# Side-chain replacements in a minibinder against HPr

The binder covered a mostly helical face of the phosphocarrier protein HPr, where a patch of leucine, methionine and cysteine side chains lay next to a stretch rich in arginine and lysine.

Target sequence: MRKFSYVIRDEQGIHARPASLLVKVARSFDSDIQLESKGECVNLKNLLAVMCLGIMQGDVINITCHGHDEEKAEREIKIFLEENL

Starting binder, 92 residues: SKLARRIFRKILKVLPRIFAGVSEDYLEILELAGKVDVDNPEDVLAFFEKLAKYFRRLAEAEVEDEDERELYEMVEEELAEDIDLIEEEINQ

Predicted starting complex, target first:
């Protein structure tokens, strides 16, 4: 199991475009990937659930990856967040 | 049902974030949503079927932005999954 936290920097938060791109990255892995913010937890492979969290600039998110490719999933999601959000 | 109502409220919260502001299409969707009896899962189902068709049309339109087209495709796909869940609840 891999876990990490990230602070959202984008002024618009996780809005529709970066949300769909993040979900696309998550869907490329077999691992179960959960996104948690403010006590709510959703499947990072579900776009509508991610958008429903209403994540804004400065919010802390917690990512959990669990599966055979969990290390690669963690790495690629971190890179995406650092480059886009 | 509780499932249909929860799924309906989720989509109403997300729609304005998809449409990046007020548009004629968004206002039409809100008008349709206002006619839905949320305690009647058949009404919720019918609304989701209309909404899924709408996003399919958006994805099929000749959009310049491939990421936008993929966004609409993902939304339509997840609405189809929600439709399946609502249908299963109705038929049980």
């Amino acid at each position: 199991m891999r876990k990490f936290s990230y602070v959202i920097r984008d002024e618009q938060g996780i809005h529709a475009r970066p949300a769909s791109l993040l979900v696309k990255v998550a869907r490329s892995f077999d691992s179960d990937i959960q996104l948690e913010s403010k006590g709510e937890c959703v499947n990072l492979k579900n776009l509508l659930a991610v958008m429903c969290l209403g994540i804004m600039q400065g919010d802390v998110i917690n990512i959990t990856c669990h599966g055979h490719d969990e290390e690669k999933a963690e790495r690629e999601i971190k890179i995406f967040l650092e480059e886009n959000l | 049902s509780k499932l249909a109502r929860r799924i309906f409220r989720k989509i109403l919260k997300v729609l304005p974030r998809i449409f990046a502001g007020v548009s004629e299409d968004y206002l039409e969707i809100l008008e349709l949503a206002g006619k839905v009896d949320v305690d009647n899962p058949e009404d919720v189902l019918a609304f989701f079927e209309k909404l899924a068709k709408y996003f399919r049309r958006l994805a099929e339109a000749e959009v310049e932005d491939e990421d936008e087209r993929e966004l609409y495709e993902m939304v339509e796909e997840e609405l189809a999954e929600d439709i399946d869940l609502i249908e299963e609840e109705i038929n049980q």

Binder helix 1 lay over the target's Leu48, Met51 and Cys52, while helix 4 ran past the target's Arg17, Lys24 and Arg27. All structures and binding outcomes here were computed, not measured. Each variant was compared with the template, meaning the best design up to that point, and every replacement was in the binder.

## Arg17Glu and Glu70Lys

The binder's Arg17, on helix 1, hydrogen-bonded to the target backbone at Ile14 and Met51. Glu70, on helix 4, formed a salt bridge with target Lys24. With both charges reversed, the variant came out behind in the prediction.

Glu17 rested on Met51 without the hydrogen bonds, and Lys70 brought positive charge close to Lys24. Either the lost bonds or the repulsion could have been responsible.

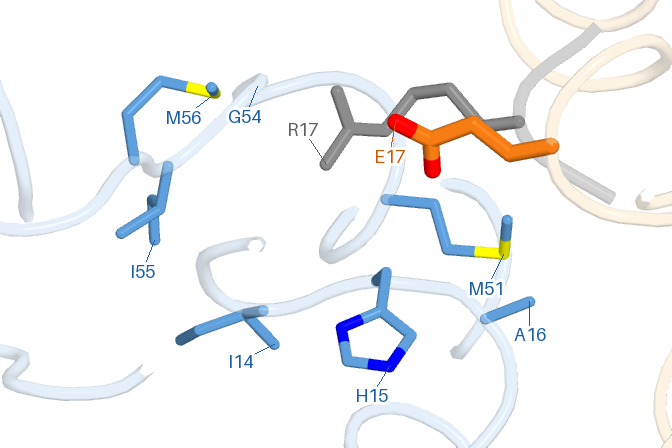
Arg17Glu near target Ile14 and Met51, with the old side chain gray, the new one orange and target residues blue. Only one of the repeated predictions is pictured each time, with dashes for its possible hydrogen bonds; a bond that most other predictions lack is treated as absent in the text.

## Glu77Tyr and Glu78Leu

Both helix 4 glutamates paired with target Arg27. Glu78 also lay against target Asn46, Leu47 and Leu48 and hydrogen-bonded to the backbone of those leucines. Computed binding went down sharply.

The model could not place this binder reliably. A carboxylate suits the exposed backbone NH groups at the start of a helix, and leucine cannot accept such bonds. That loss, along with the charge pairing to Arg27, was a plausible cause.

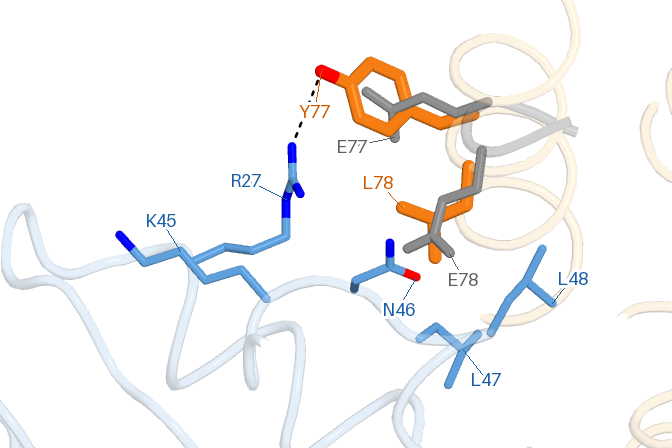
Glu77Tyr and Glu78Leu near target Arg27, Asn46, Leu47 and Leu48.

## Ile18Pro and Asp67Asn

Ile18, on helix 1, touched target Met51. Asp67, on helix 4, lay against target Arg17 and Leu21, making a salt bridge with the arginine. The pair was predicted to be deleterious.

Pro18 made no lasting contact and Asn67 kept only Leu21. Binder Phe19 and Leu79 reached the target, while Lys13 lost its hydrogen bond and Leu71 left target Ala16. Proline lacks a backbone NH, so a distorted helix might explain this scattered rearrangement.

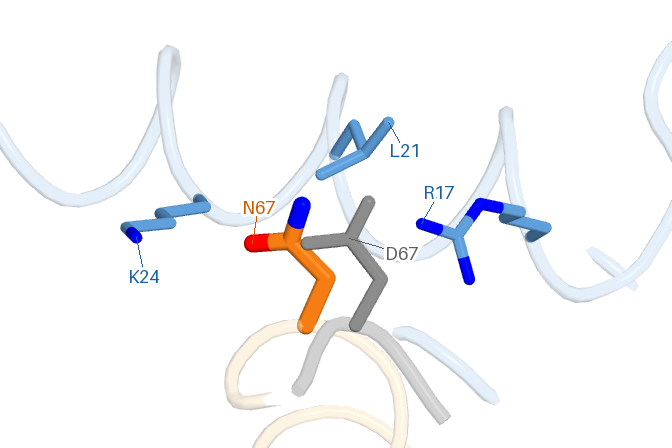
Asp67Asn near target Arg17, Leu21 and Lys24.

## Val14Met and Glu70Ile

Val14, on helix 1, sat against target Leu48, Met51 and Cys52, and Glu70 paired with target Lys24. By the model, this variant was much less likely to bind.

Ile70 touched Lys24 without a salt bridge. Met14 lost Cys52, binder Lys13 stopped packing there too, and binder Ile11 left Leu48. The longer methionine may have pushed helix 1 off the hydrophobic patch.

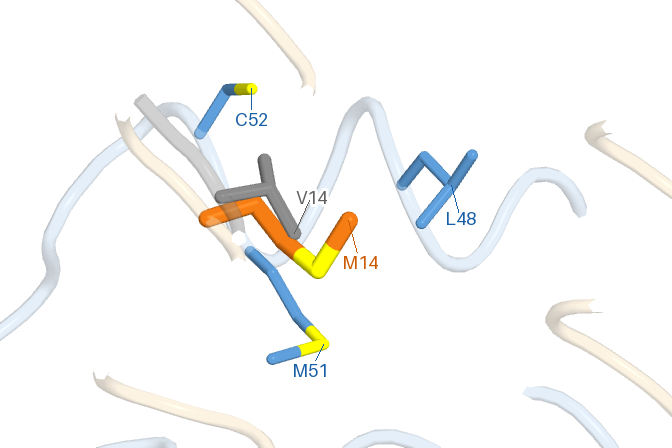
Val14Met near target Leu48, Met51 and Cys52.

## Arg17Asp and Met74Ile

The binder's Arg17 bonded to the target backbone at Ile14 and Met51, while Met74, on helix 4, spanned target Ser20, Lys24 and Leu47. This variant came out ahead in the prediction and became the template.

Asp17 nestled against target His15, Ala16 and Met51 and hydrogen-bonded to the Ala16 backbone. Ile74 touched only Leu47, and binder Val75 left Leu48. A short acceptor plausibly suited the backbone at the start of this target helix, but the gain could equally have come from Ile74.

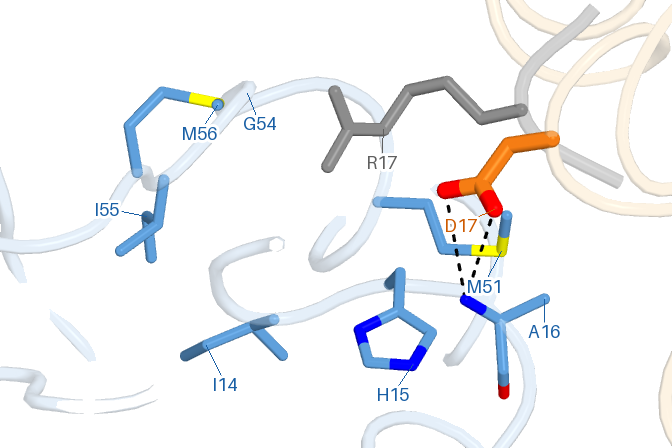
Arg17Asp near target Ile14, His15, Ala16 and Met51.

## Val14Gln and Glu77Arg

In the new template, Val14 touched target Met51 and Cys52, and Glu77 paired with target Arg27. These replacements were predicted to destabilize the complex severely.

Gln14 added Leu48, but binder Lys13 lost its hold on Cys52, and Arg77 faced the like-charged Arg27. Both a polar amide on a hydrophobic patch and repulsion between arginines were likely costs.

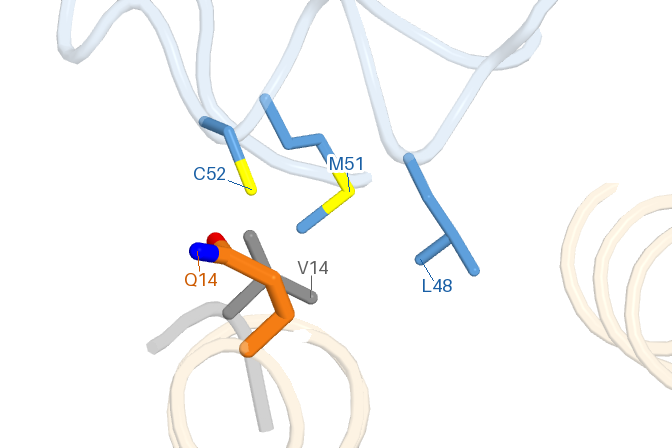
Val14Gln near target Leu48, Met51 and Cys52.

## Asp17Asn and Leu71Gln

Asp17 contacted target His15, Ala16 and Met51, and Leu71, on helix 4, covered target Ala16 and Ser20. The variant fell far behind in the prediction.

Asn17 kept the Ala16 hydrogen bond but lost Met51. Gln71 retained only Ser20, and binder Ile74 picked up target Arg27. Losing the nonpolar cover over Ala16 may have mattered, although the asparagine could have contributed.

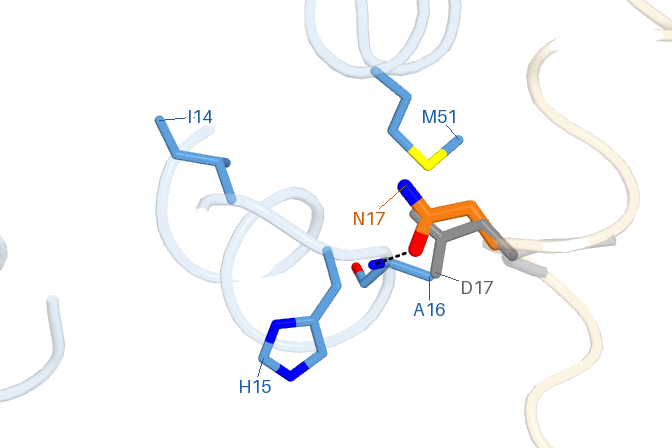
Asp17Asn near target His15, Ala16 and Met51.

## Asp17His and Glu68Gln

Asp17 held its hydrogen bond to target Ala16, whereas Glu68, on helix 4, had no persistent target contact. The combination was predicted to be neutral, and the template stayed.

His17 only grazed Ala16 and Met51, while Gln68 hydrogen-bonded to target Arg17. Either the new bond offset the lost one, or the Asp17 contacts mattered less than they appeared to.

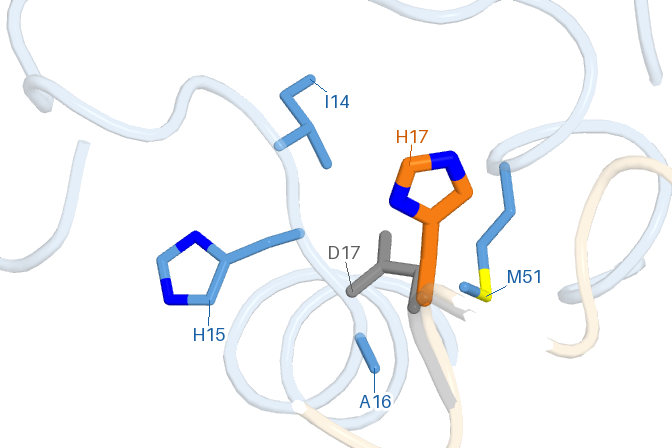
Asp17His near target His15, Ala16 and Met51.

## Lys13Glu and Glu78Tyr

Lys13, on helix 1, lay against target Cys52 and hydrogen-bonded to its backbone. Glu78 engaged target Arg27 and the Asn46–Leu48 segment. Computed binding dropped steeply.

No dependable arrangement of the complex emerged. Glutamate could not donate the lysine's hydrogen bond, and bulky, neutral tyrosine was a poor substitute for a carboxylate, so either could have undone the fit.

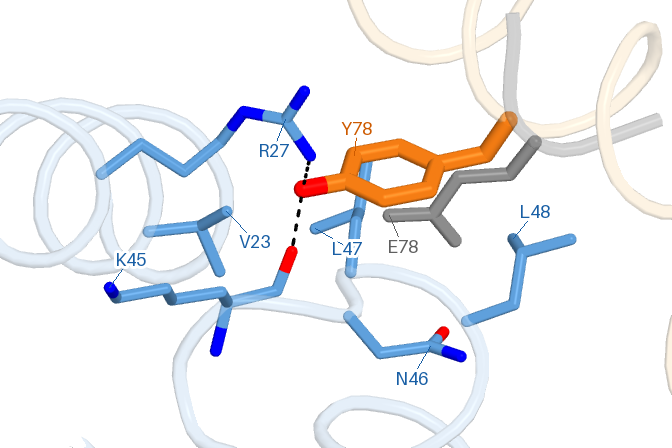
Glu78Tyr near target Arg27, Asn46, Leu47 and Leu48.

## Asp17Ser and Asp82Val

Asp17 sat against target His15, Ala16 and Met51, and Asp82, on helix 4, just brushed target Leu48. Computed binding hardly moved, leaving the template in place.

Ser17 kept the Ala16 backbone bond, and Val82 had no stable contact. Binder Leu79 replaced Lys10 and Ile11 on Leu48, and Lys13 lost its hydrogen bond. Position 17 apparently did not require a negative charge.

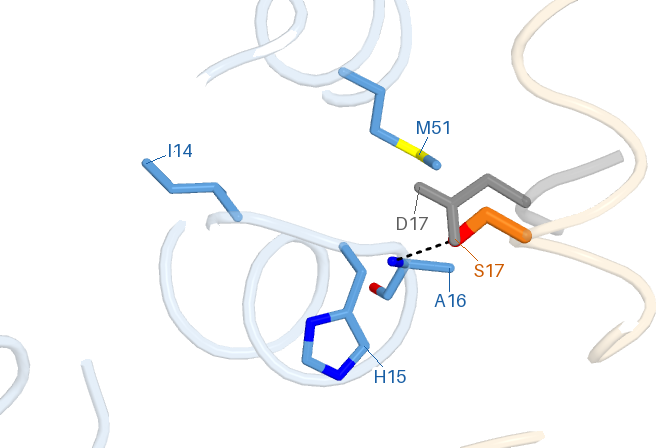
Asp17Ser near target His15, Ala16 and Met51.

## Ile18Leu and Glu70Asp

Ile18 touched target Met51, and Glu70 lay along target Lys24 in a salt bridge. The pair was predicted to be beneficial, and both were carried into the next template.

Leu18 reached Leu48 as well as Met51, while Asp70 preserved the salt bridge. Binder Ile74 gained Lys24, and Lys10 left Leu48. Leucine branches farther from the backbone and may have covered the patch better, though the shorter acid could also have helped.

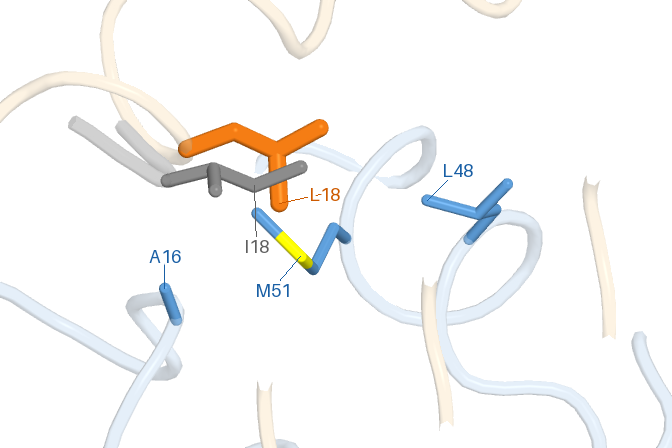
Ile18Leu near target Ala16, Leu48 and Met51.

## Val14Ile and Val22Ile

Val14 rested on target Met51 and Cys52, while Val22, in a binder loop, made no regular target contact. The variant came out level in the prediction and was not adopted.

Ile14 added Leu48, as did binder Leu79, and Ile22 stayed off the target. Isoleucine keeps valine's branching next to the backbone, which may be why it fitted where methionine and glutamine had appeared in much poorer variants.

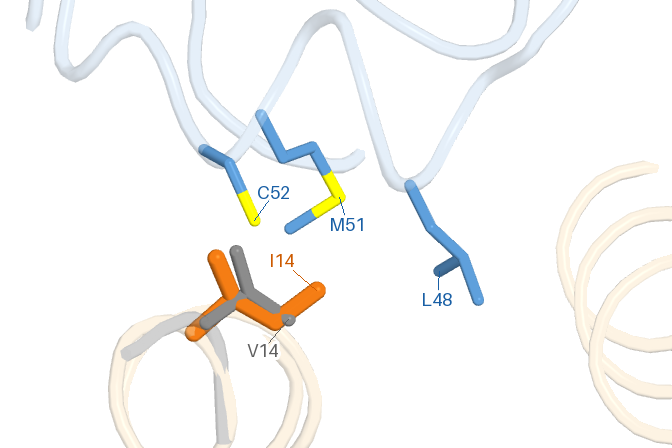
Val14Ile near target Leu48, Met51 and Cys52.

## Asp17Asn and Glu78Asp

Asp17 bonded to the backbone of target Ala16, and Glu78 linked target Arg27 with the Asn46–Leu48 segment. By the model, the variant was less likely to bind.

Asn17 touched only Met51. Asp78 kept the salt bridge and backbone bonds but no longer packed against Leu47, and binder Leu79 gained Leu48. Keeping the carboxylate probably preserved the binding mode, with the shorter reach or the asparagine accounting for the decline.

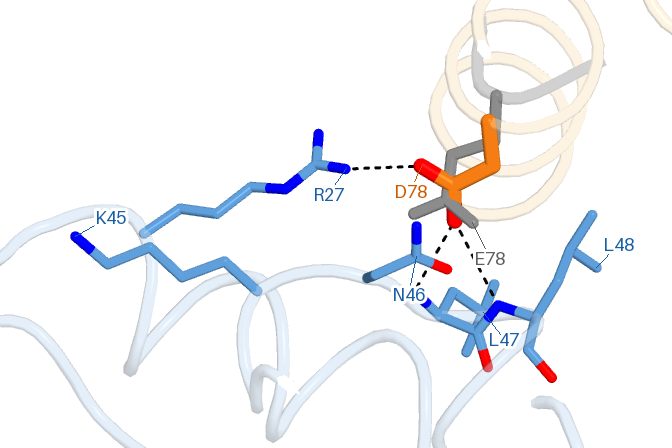
Glu78Asp near target Arg27, Asn46, Leu47 and Leu48.

## Val14Ile and Glu62Gly

Val14 contacted target Met51 and Cys52, and the loop residue Glu62 had no settled target partner. These replacements were predicted to be neutral, so the template stood.

Ile14 and binder Leu79 again reached Leu48, and Gly62 stayed clear of the target. Extra contact with Leu48 was evidently not enough to improve the prediction.

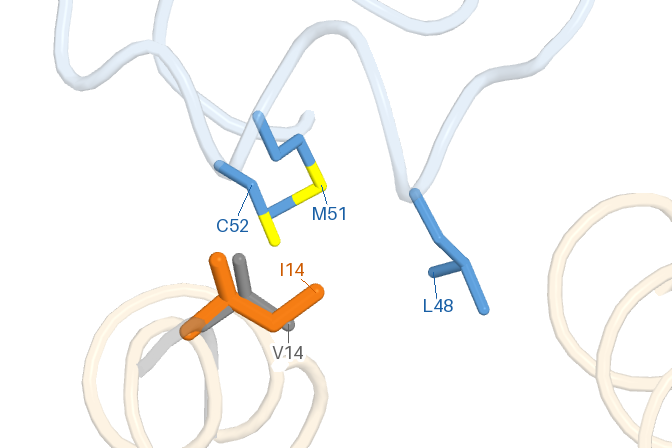
Val14Ile beside target Leu48, Met51 and Cys52.

## Glu68Gln and Asp70Phe

Glu68 skimmed target Arg17, and Asp70 formed a salt bridge with target Lys24. Computed binding was essentially unchanged, and neither replacement was kept.

Gln68 hydrogen-bonded to target Arg17. Phe70 lay against Lys24, which binder Ile74 no longer touched. An aromatic ring can pack along a lysine side chain, and this or the new hydrogen bond may have made up for the salt bridge.

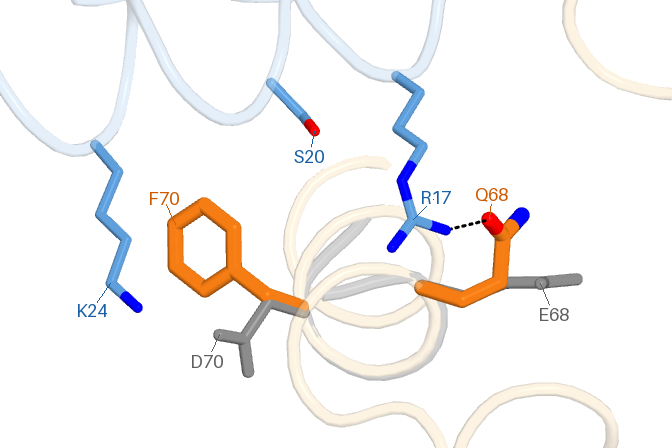
Asp70Phe and Glu68Gln near target Arg17, Ser20 and Lys24.

## Lys13Pro and Asp70Gln

Lys13 held target Cys52 through packing and a backbone hydrogen bond, while Asp70 paired with target Lys24. The model predicted that this pair would destabilize the complex.

Gln70 still hydrogen-bonded to Lys24, although binder Ile74 lost that residue. Pro13 made no sustained contact, and binder Lys10 also left Cys52. A proline disturbing helix 1 seemed the likelier cause, since losing the charge at position 70 had just been tolerated.

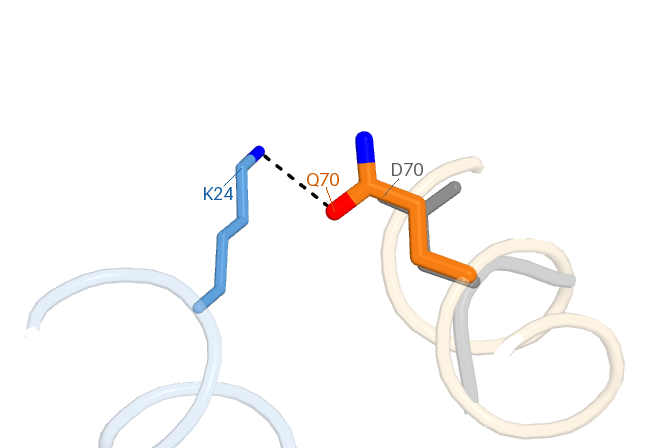
Asp70Gln near target Lys24.

## Asp67Asn and Asp70Tyr

Asp67 paired with target Arg17 and touched target Leu21, and Asp70 paired with target Lys24. The variant came out about even in the prediction, and the template was retained.

Asn67 kept Leu21, Tyr70 lay against Lys24, and binder Ile74 lost Lys24. Binder Glu68 formed a salt bridge with target Arg17, apparently standing in for Asp67. This tolerance suggested that proline had been the larger problem when Asp67Asn accompanied Ile18Pro.

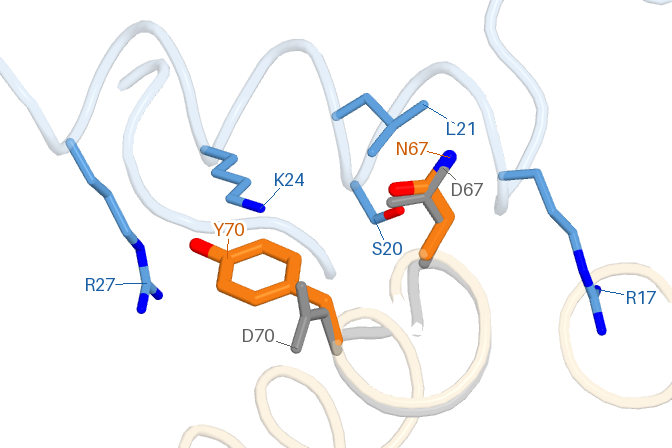
Asp67Asn and Asp70Tyr near target Arg17, Leu21 and Lys24.

## Asp17Gln and Glu78Tyr

Asp17 bonded to the backbone of target Ala16, and Glu78 to that of target Leu47 and Leu48, besides pairing with target Arg27. The combination was predicted to be strongly deleterious.

The model found no convincing placement for the binder. Tyr78 had now given this result with different partners, pointing to it as the probable cause.

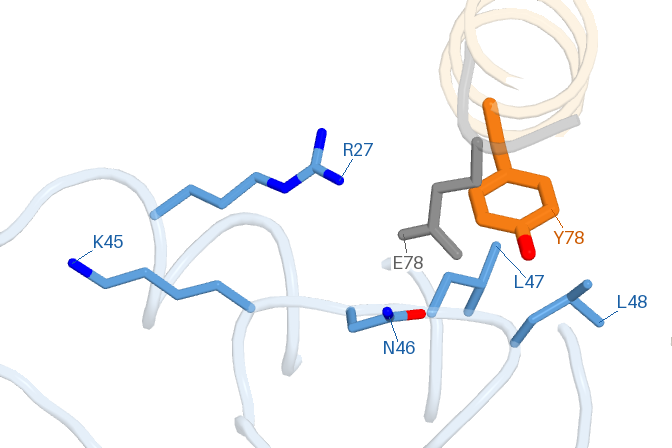
Glu78Tyr beside target Arg27, Asn46, Leu47 and Leu48.

## Leu18Arg and Glu78Arg

Leu18 covered target Leu48 and Met51, while Glu78 engaged target Arg27 and the Asn46–Leu48 segment. Computed binding went down by a wide margin.

The position of the binder was too uncertain to assign contacts. Arg18 would have put a charge on the hydrophobic patch, and Arg78 would have faced Arg27 while being unable to accept the backbone bonds.

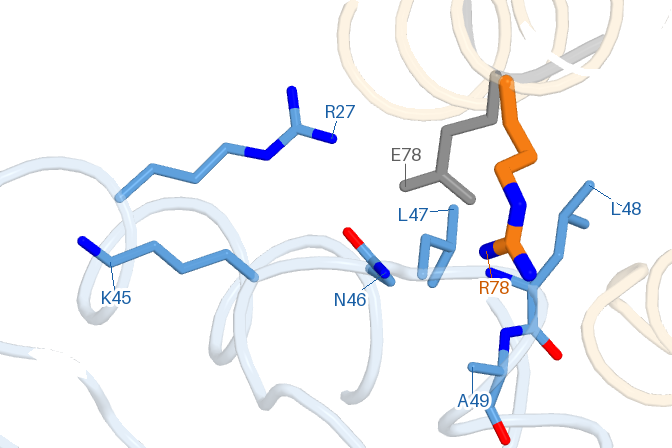
Glu78Arg near target Arg27, Asn46, Leu47 and Leu48, with the variant laid onto the template's pose.

## The best design

The best design carried Arg17Asp, Ile18Leu, Glu70Asp and Met74Ile. It came out ahead of the starting binder in the prediction, with a confidently modelled interface.

Final sequence: SKLARRIFRKILKVLPDLFAGVSEDYLEILELAGKVDVDNPEDVLAFFEKLAKYFRRLAEAEVEDEDERDLYEIVEEELAEDIDLIEEEINQ

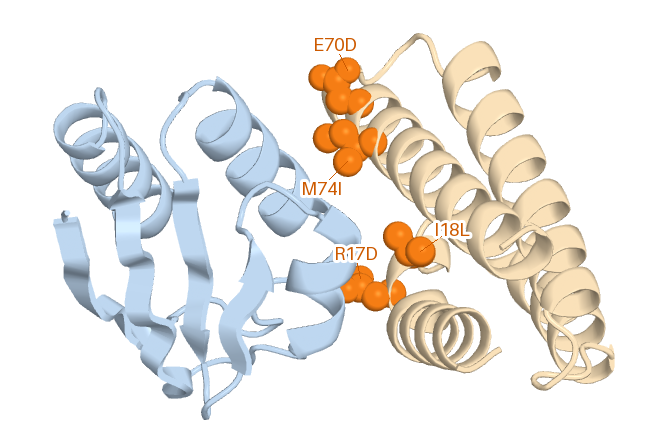
The whole final complex, with the target pale blue, the binder pale orange and side chains that differ from the start as orange spheres.

## What this target wants from a binder

The predictions most consistently favored glutamate at binder position 78, pairing with target Arg27 and accepting hydrogen bonds from the target's Leu47 and Leu48 backbone. Every variant without a carboxylate there lacked a reliable modelled complex, and the aspartate variant fell behind, although each carried a second replacement.

Over target Leu48, Met51 and Cys52, the predictions favored aliphatic side chains: valine or isoleucine at binder position 14 and leucine at 18, with Lys13 bonding to the Cys52 backbone. On helix 4, the best design had Leu71 over target Ala16 and Ile74 against target Leu47. It used aspartate at binder position 17 to meet the Ala16 backbone, though variants with serine or histidine did about as well.

Acids at binder positions 65, 67, 70 and 77 faced the target's Arg17, Lys24 and Arg27. Some were negotiable, since variants with asparagine at 67 or an aromatic ring at 70 held level. The predictions argued against positive charges facing Lys24 or Arg27, prolines in helix 1, and long or polar side chains at position 14, as well as trading the nonpolar residues at 18 and 71 for charged or polar ones.